Student: The target is the bacterial chemotaxis protein CheW: MTENFELVDQNQKNSINREGKYLTFSLAGEEYGIVILKVKEIIGMMAVTPVPKTPSYVKGVINLRGKVIPVADLRLKFDMEEAAYTERTCIIVVEIKDGLGHVLMGIVVDSVSEVLNIKGGEIEDTPAFGIQMDTDYILGMAKTGGGVKILLDIDKVFGGEEMLELDKAA

The starting minibinder is: NEEIIEKIKVVYLSVQILLEHIEDDREAEELERELKEVLEDYERNGEGDEEELERFYRRKYRENNRLRDELQEEYDRNQ

Predicted starting complex, target first:
């Protein structure tokens, strides 16, 4: 078997694994996507109870129907300039893998856009240049709807050390 | 009008997400359809009665929350 055959086979498997439904949202003028099965709920921005001695991107906690859920600001996590909240500001509640279990976390975004079915052929690997954020948590770039969407692996956005910090806030 | 339409869109997206986590719930499917129709009507016509849209939003917001509460209770019982 040639190396070309193995490379093509690997690319097809990667594209198929990334294909599916995504919730897309806006952050600092760019579009992002998270696999919809990781998303549990969308709520409008609400008051957050600050928690001391947490990273700057941890805004605090909210009470969602009796559950205390930590909330992180994705702009601050990605070292973007902080923006005032608007009527379009939302908290996306996601379920993140944490070792053997799962934790709920809210992420603040500028606005939500749509539920979008993204085909494997629309997804390209992340180019090495022009990206300011760590590419470890980027699944790829989707070219659909006349624009580019950055697909995130939300489990990797908050690493093990960061998950420990979020667990303490909850 | 655009502020209330954005709120209705958030409820619509929330119901779409809910339908990805449950099997065959006719109430959730109808809720999604009703929200979609209002959003499509606004896109075509560009304007609606703001008070009617606000009342529609409040009803659908409450319906979505009630549905989620019921489904959460059902999930908790099956743990």
């Amino acid at each position: 078997m040639t190396e070309n055959f193995e490379l093509v086979d690997q690319n097809q498997k990667n594209s198929i694994n990334r294909e599916g439904k995504y919730l897309t949202f806006s952050l600092a003028g760019e579009e992002y996507g998270i696999v919809i099965l990781k998303v549990k709920e969308i709520i409008g921005m609400m008051a957050v109870t600050p928690v001391p001695k947490t990273p700057s991107y941890v805004k605090g906690v909210i009470n969602l129907r009796g559950k205390v859920i930590p909330v992180a600001d994705l702009r601050l996590k990605f070292d973007m300039e902080e923006a005032a909240y608007t009527e379009r500001t939302c908290i996306i509640v996601v379920e993140i893998k944490d070792g053997l279990g799962h934790v709920l976390m809210g992420i603040v975004v500028d606005s939500v856009s749509e539920v979008l079915n993204i085909k494997g052929g629309e997804i390209e690997d992340t180019p090495a240049f022009g990206i300011q954020m760590d590419t470890d948590y980027i699944l790829g770039m989707a070219k659909t709807g006349g624009g580019v969407k950055i697909l995130l692996d939300i489990d990797k956005v908050f690493g093990g050390e960061e998950m420990l910090e979020l667990d303490k806030a909850a | 009008n655009e502020e209330i339409i954005e709120k209705i869109k958030v409820v619509y997206l929330s119901v779409q997400i809910l339908l990805e986590h449950i099997e065959d719930d006719r109430e959730a499917e109808e809720l999604e359809r009703e929200l979609k129709e209002v959003l499509e009507d606004y896109e075509r016509n560009g304007e609606g009665d703001e008070e009617e849209l606000e009342r529609f939003y409040r009803r659908k917001y409450r319906e979505n929350n009630r549905l989620r509460d019921e489904l959460q209770e059902e999930y908790d019982r099956n743990q």

Tutor: All structures and effects on binding here are computed predictions, not measurements.

Student: How does the binder replacement I17F affect the bound state?

Tutor: It is predicted to be strongly destabilised. On helix 1, I17 nestles against the target's I36, V39, K40 and I42. With phenylalanine, no reliable binding arrangement emerges, which suggests the ring is too bulky. The starting design remains our reference.

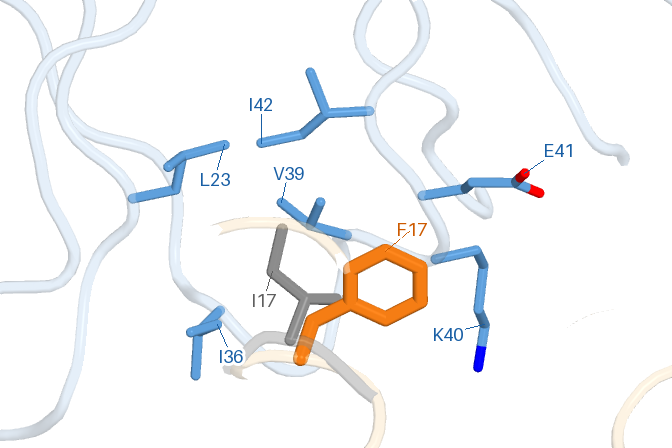
I17F overlaid on the earlier pose near target I36, V39, K40 and I42, with the old side chain gray, the new orange and target residues blue. These views use one predicted model apiece and draw its polar contacts as dashes; the description keeps to bonds found in a majority of the models.

Student: Is S14L likely to make the binder stickier?

Tutor: No, far less sticky by prediction. S14, also on helix 1, only grazes target E41 and I42, and the leucine variant cannot be placed with confidence. Space there may be tight.

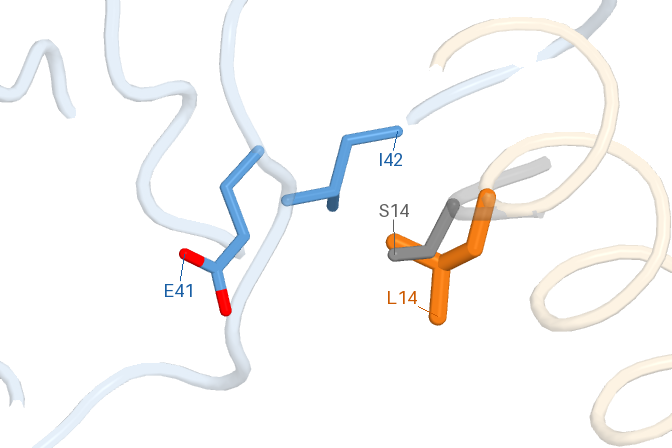
S14L beside target E41 and I42.

Student: Would you expect H21N to destabilise the complex?

Tutor: No, predicted stability stays about the same. The binder's H21 rests against target L37 and K40 and hydrogen-bonds to the V39 backbone. Asparagine keeps only glancing contact, so those interactions seem dispensable.

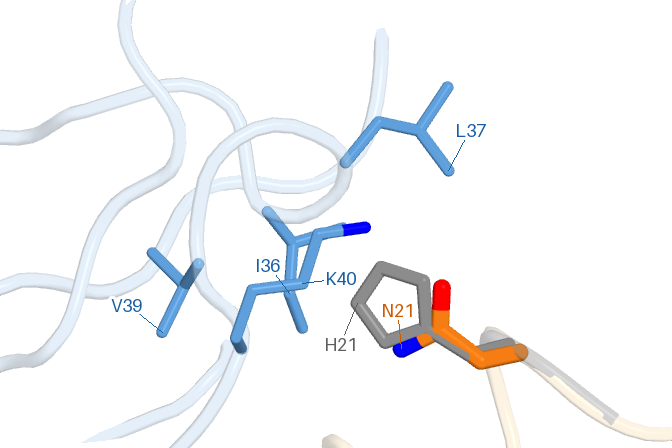
H21N near target L37, V39 and K40.

Student: Quick check on E20Y: gain, loss, or wash?

Tutor: A predicted wash. This helix 1 position gives up a salt bridge to target K21, keeps touching I36 and picks up L37. The added packing may offset the lost charge pair.

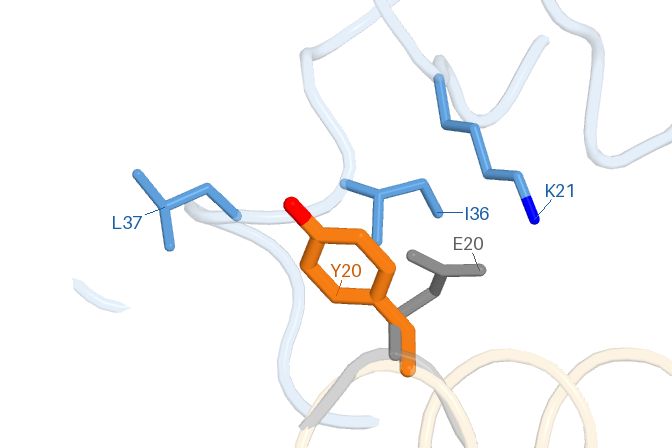
E20Y with target K21, I36 and L37.

Student: What does N1M do to the bound state?

Tutor: The modelled state is essentially unaltered. At the binder's tip, neither side chain makes lasting contact with CheW.

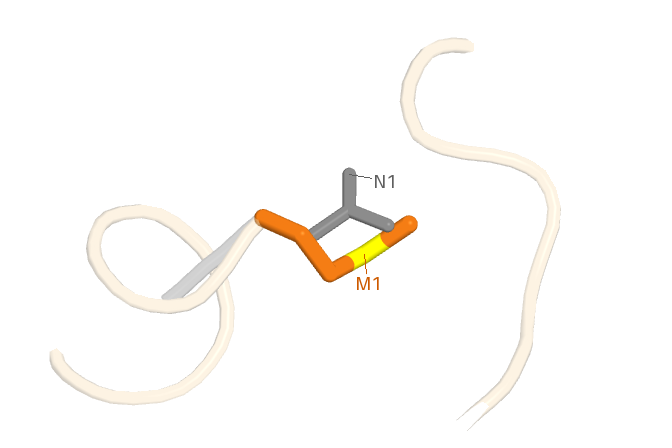
N1M, with no target residue close enough to draw.

Student: Should L13K make it stickier?

Tutor: No, predicted binding hardly changes. L13 on helix 1 lies against target I42, V112 and E114. Lysine retains the V112 contact and hydrogen-bonds to the backbone of V112 and S113, perhaps compensating for lost hydrophobic packing.

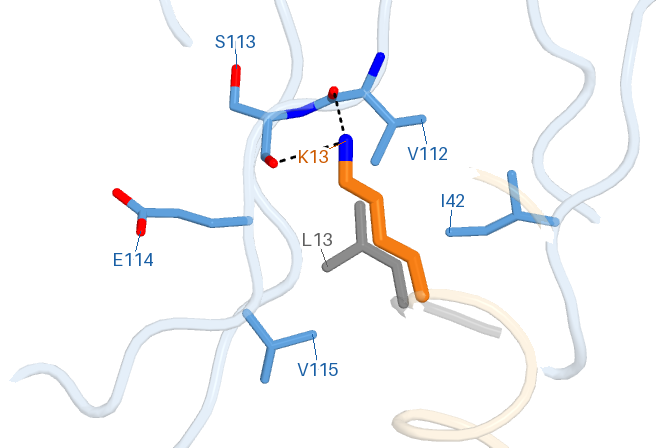
L13K near target I42, V112, S113 and E114.

Student: Would L13I destabilise the complex?

Tutor: No, it is predicted to stabilise it, and this variant becomes the reference. Isoleucine touches the same target residues as leucine. Binder S14 settles against target I42, while binder E3, E6 and I17 lose packing against target E87, R88 and K40, respectively. Branching nearer the backbone may fit better, but the contacts don't clearly explain the gain.

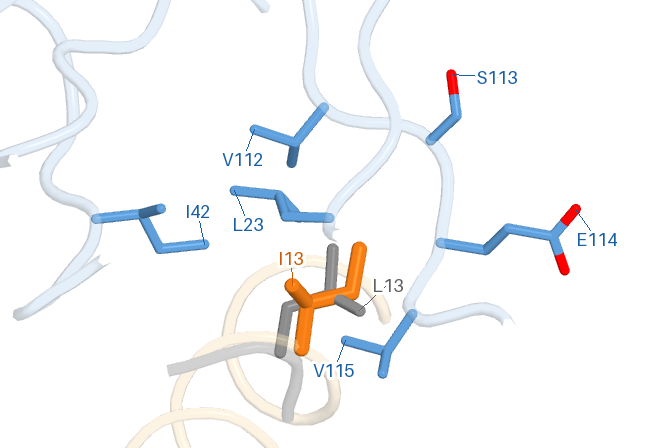
L13I with target I42, V112 and E114.

Student: And E6Y: gain, loss, or wash?

Tutor: A predicted gain, so Y6 joins I13 in the reference. Early in helix 1, glutamate forms a salt bridge with target R88. Tyrosine instead lies against R88, S111 and V112 and hydrogen-bonds to the backbone of R88 and V112. A ring with a polar tip seems suited to that patch. Binder E3 takes over the salt bridge and binder K9 bonds to the target's V112 backbone, though S14 loosens its contact.

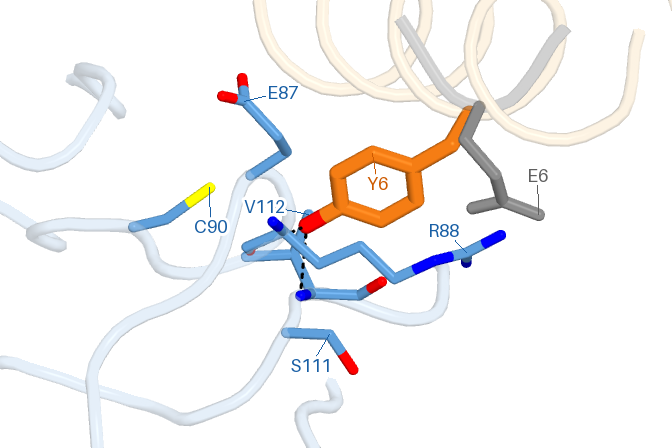
E6Y among target R88, C90, S111 and V112.

Student: How would you characterise the impact of S14N/N64Y?

Tutor: The bound state is predicted to be stabilised, and both replacements enter the reference. Where serine skims target I42, N14 presses against it and hydrogen-bonds to its backbone. On helix 3, position 64 goes from no persistent contact to brushing target E41. Binder V10 also meets target I42, and binder R68 shifts its packing from target E41 to R65, losing a bond to the K40 backbone. The N14 bond is a plausible contributor, but this step cannot apportion credit.

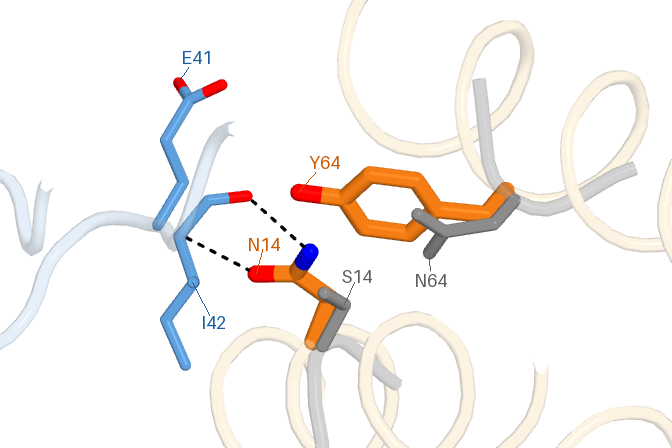
S14N/N64Y with target E41 and I42.

Student: Is Y64R likely to make the binder stickier?

Tutor: No, it is computed to be much less sticky. The light touch on target E41 disappears, and binder R68 loses its salt bridge to that residue, while binder Y61 moves against target E41 and R65. The harm may come from this rearrangement, or from extra positive charge near R68.

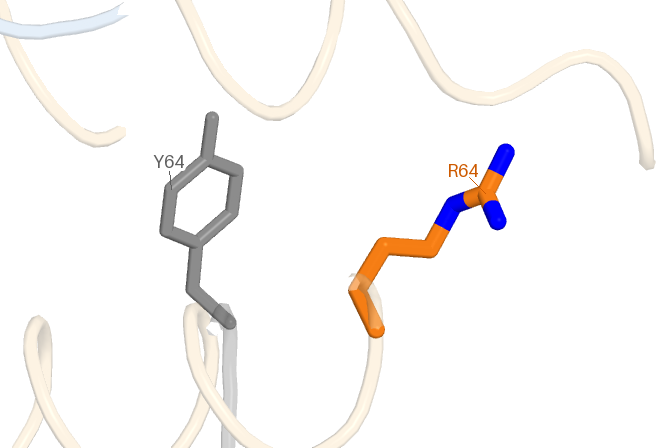
Y64R, with the old binder overlaid on the new pose and no target residue near enough to draw.

Student: Would you expect H21D to destabilise the complex?

Tutor: No, modelled stability is about level. Aspartate loses histidine's hydrogen bond to the target's V39 backbone and holds no contact of its own. As with asparagine, the bond appears optional. The reference keeps H21.

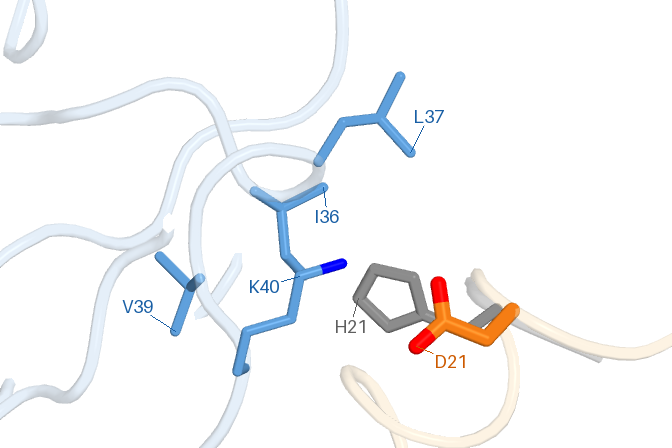
H21D near target L37, V39 and K40.

Student: Gain, loss, or wash for Q16Y?

Tutor: A large predicted loss. Q16 on helix 1 leans on target V115. Tyrosine keeps that, reaches target I36 and hydrogen-bonds to target K21. However, binder Y6 and I13 both lose packing against target V112, and I13 also leaves E114. The ring may win its contacts by displacing more valuable ones.

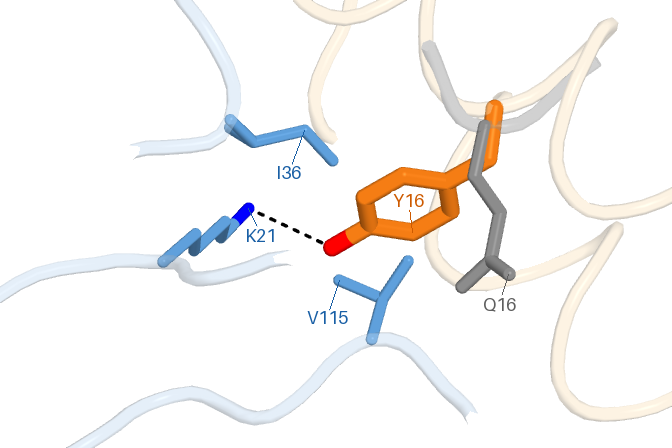
Q16Y with target K21, I36 and V115.

Student: How does N65D affect the bound state?

Tutor: It is predicted to be about unaltered. This helix 3 position has no sustained contact with CheW as either residue.

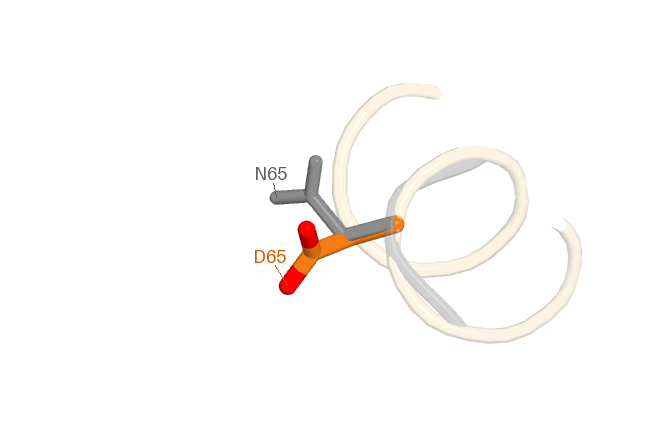
N65D, with no target residue within drawing range.

Student: Might N14Y make it stickier?

Tutor: No, predicted binding is far weaker. Tyrosine still touches target I42 but loses the backbone hydrogen bond. Binder Y6 also loses its bond to target R88 and its packing against C90 and S111. Together with S14L, this suggests position 14 tolerates bulk poorly.

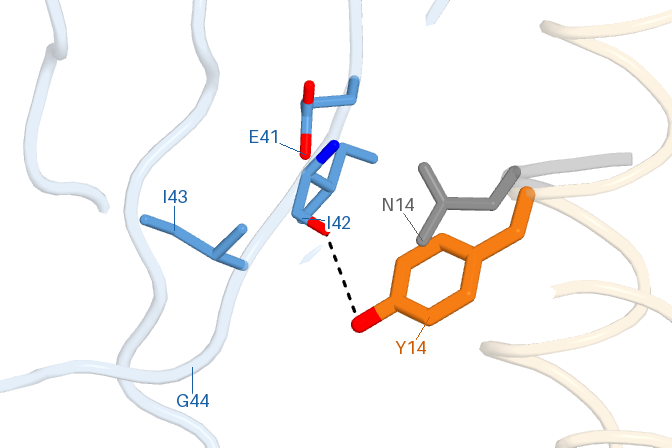
N14Y beside target E41, I42, I43 and G44.

Student: Would I17W destabilise the complex?

Tutor: Yes, severely, according to the prediction. Tryptophan hydrogen-bonds to the target's V39 backbone, while binder H21 loses its bond there. It also gives up isoleucine's hydrophobic contacts with target I36 and I42. As with phenylalanine, a large ring seems not to fit.

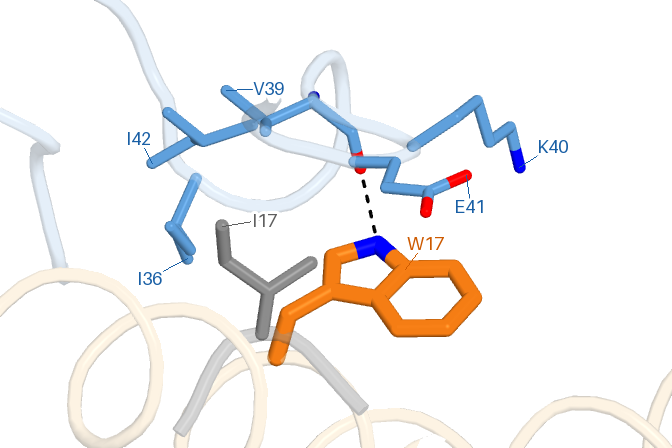
I17W among target I36, V39, K40 and I42.

Student: Quick check on Y6W/I17A: gain, loss, or wash?

Tutor: A predicted wash, so the reference stands. W6 still covers target R88, S111 and V112, but lacks tyrosine's backbone bonds and C90 contact. A17 keeps target I36 and V39 while losing K40 and I42. Both replacements could be tolerated, or one could offset the other.

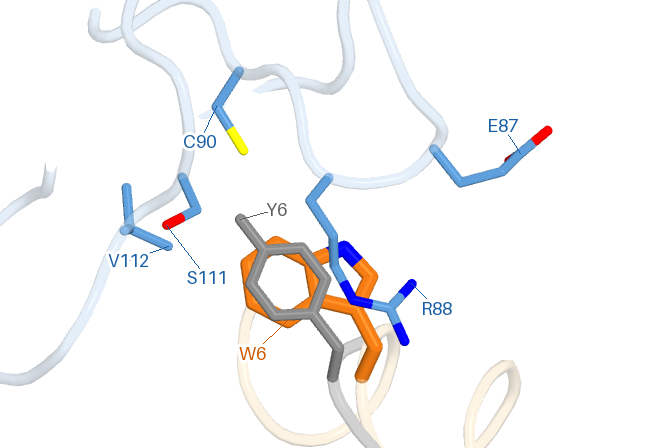
Y6W near target R88, C90, S111 and V112.

Student: Which design is best overall?

Tutor: The one carrying E6Y/L13I/S14N/N64Y, predicted to bind far better than the start, with a confidently modelled interface: NEEIIYKIKVVYINVQILLEHIEDDREAEELERELKEVLEDYERNGEGDEEELERFYRRKYREYNRLRDELQEEYDRNQ

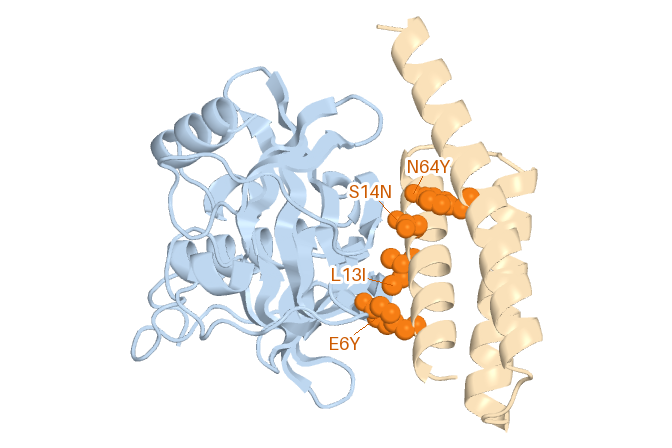
The final complex, with the target pale blue, the binder pale orange and side chains that differ from the start as orange spheres.

Student: So what does CheW want from a binder?

Tutor: The predictions favor an interface carried mainly by helix 1. They favor tyrosine at binder position 6, combining packing and backbone bonds around target R88 and V112, and isoleucine at 13, against target I42 and V112. Position 17 suits a compact hydrophobic side chain between target I36 and I42. Asparagine at 14, bonding to the target's I42 backbone, and tyrosine at 64 on helix 3 are favored as a pair.

Binder positions 1, 20, 21 and 65 accept the replacements tried with little predicted effect. The choices to avoid are large aromatics at 17, leucine or tyrosine at 14, tyrosine at 16 and arginine at 64. Extra contacts at one position appear to be a poor trade when they unsettle the packing at 6 and 13.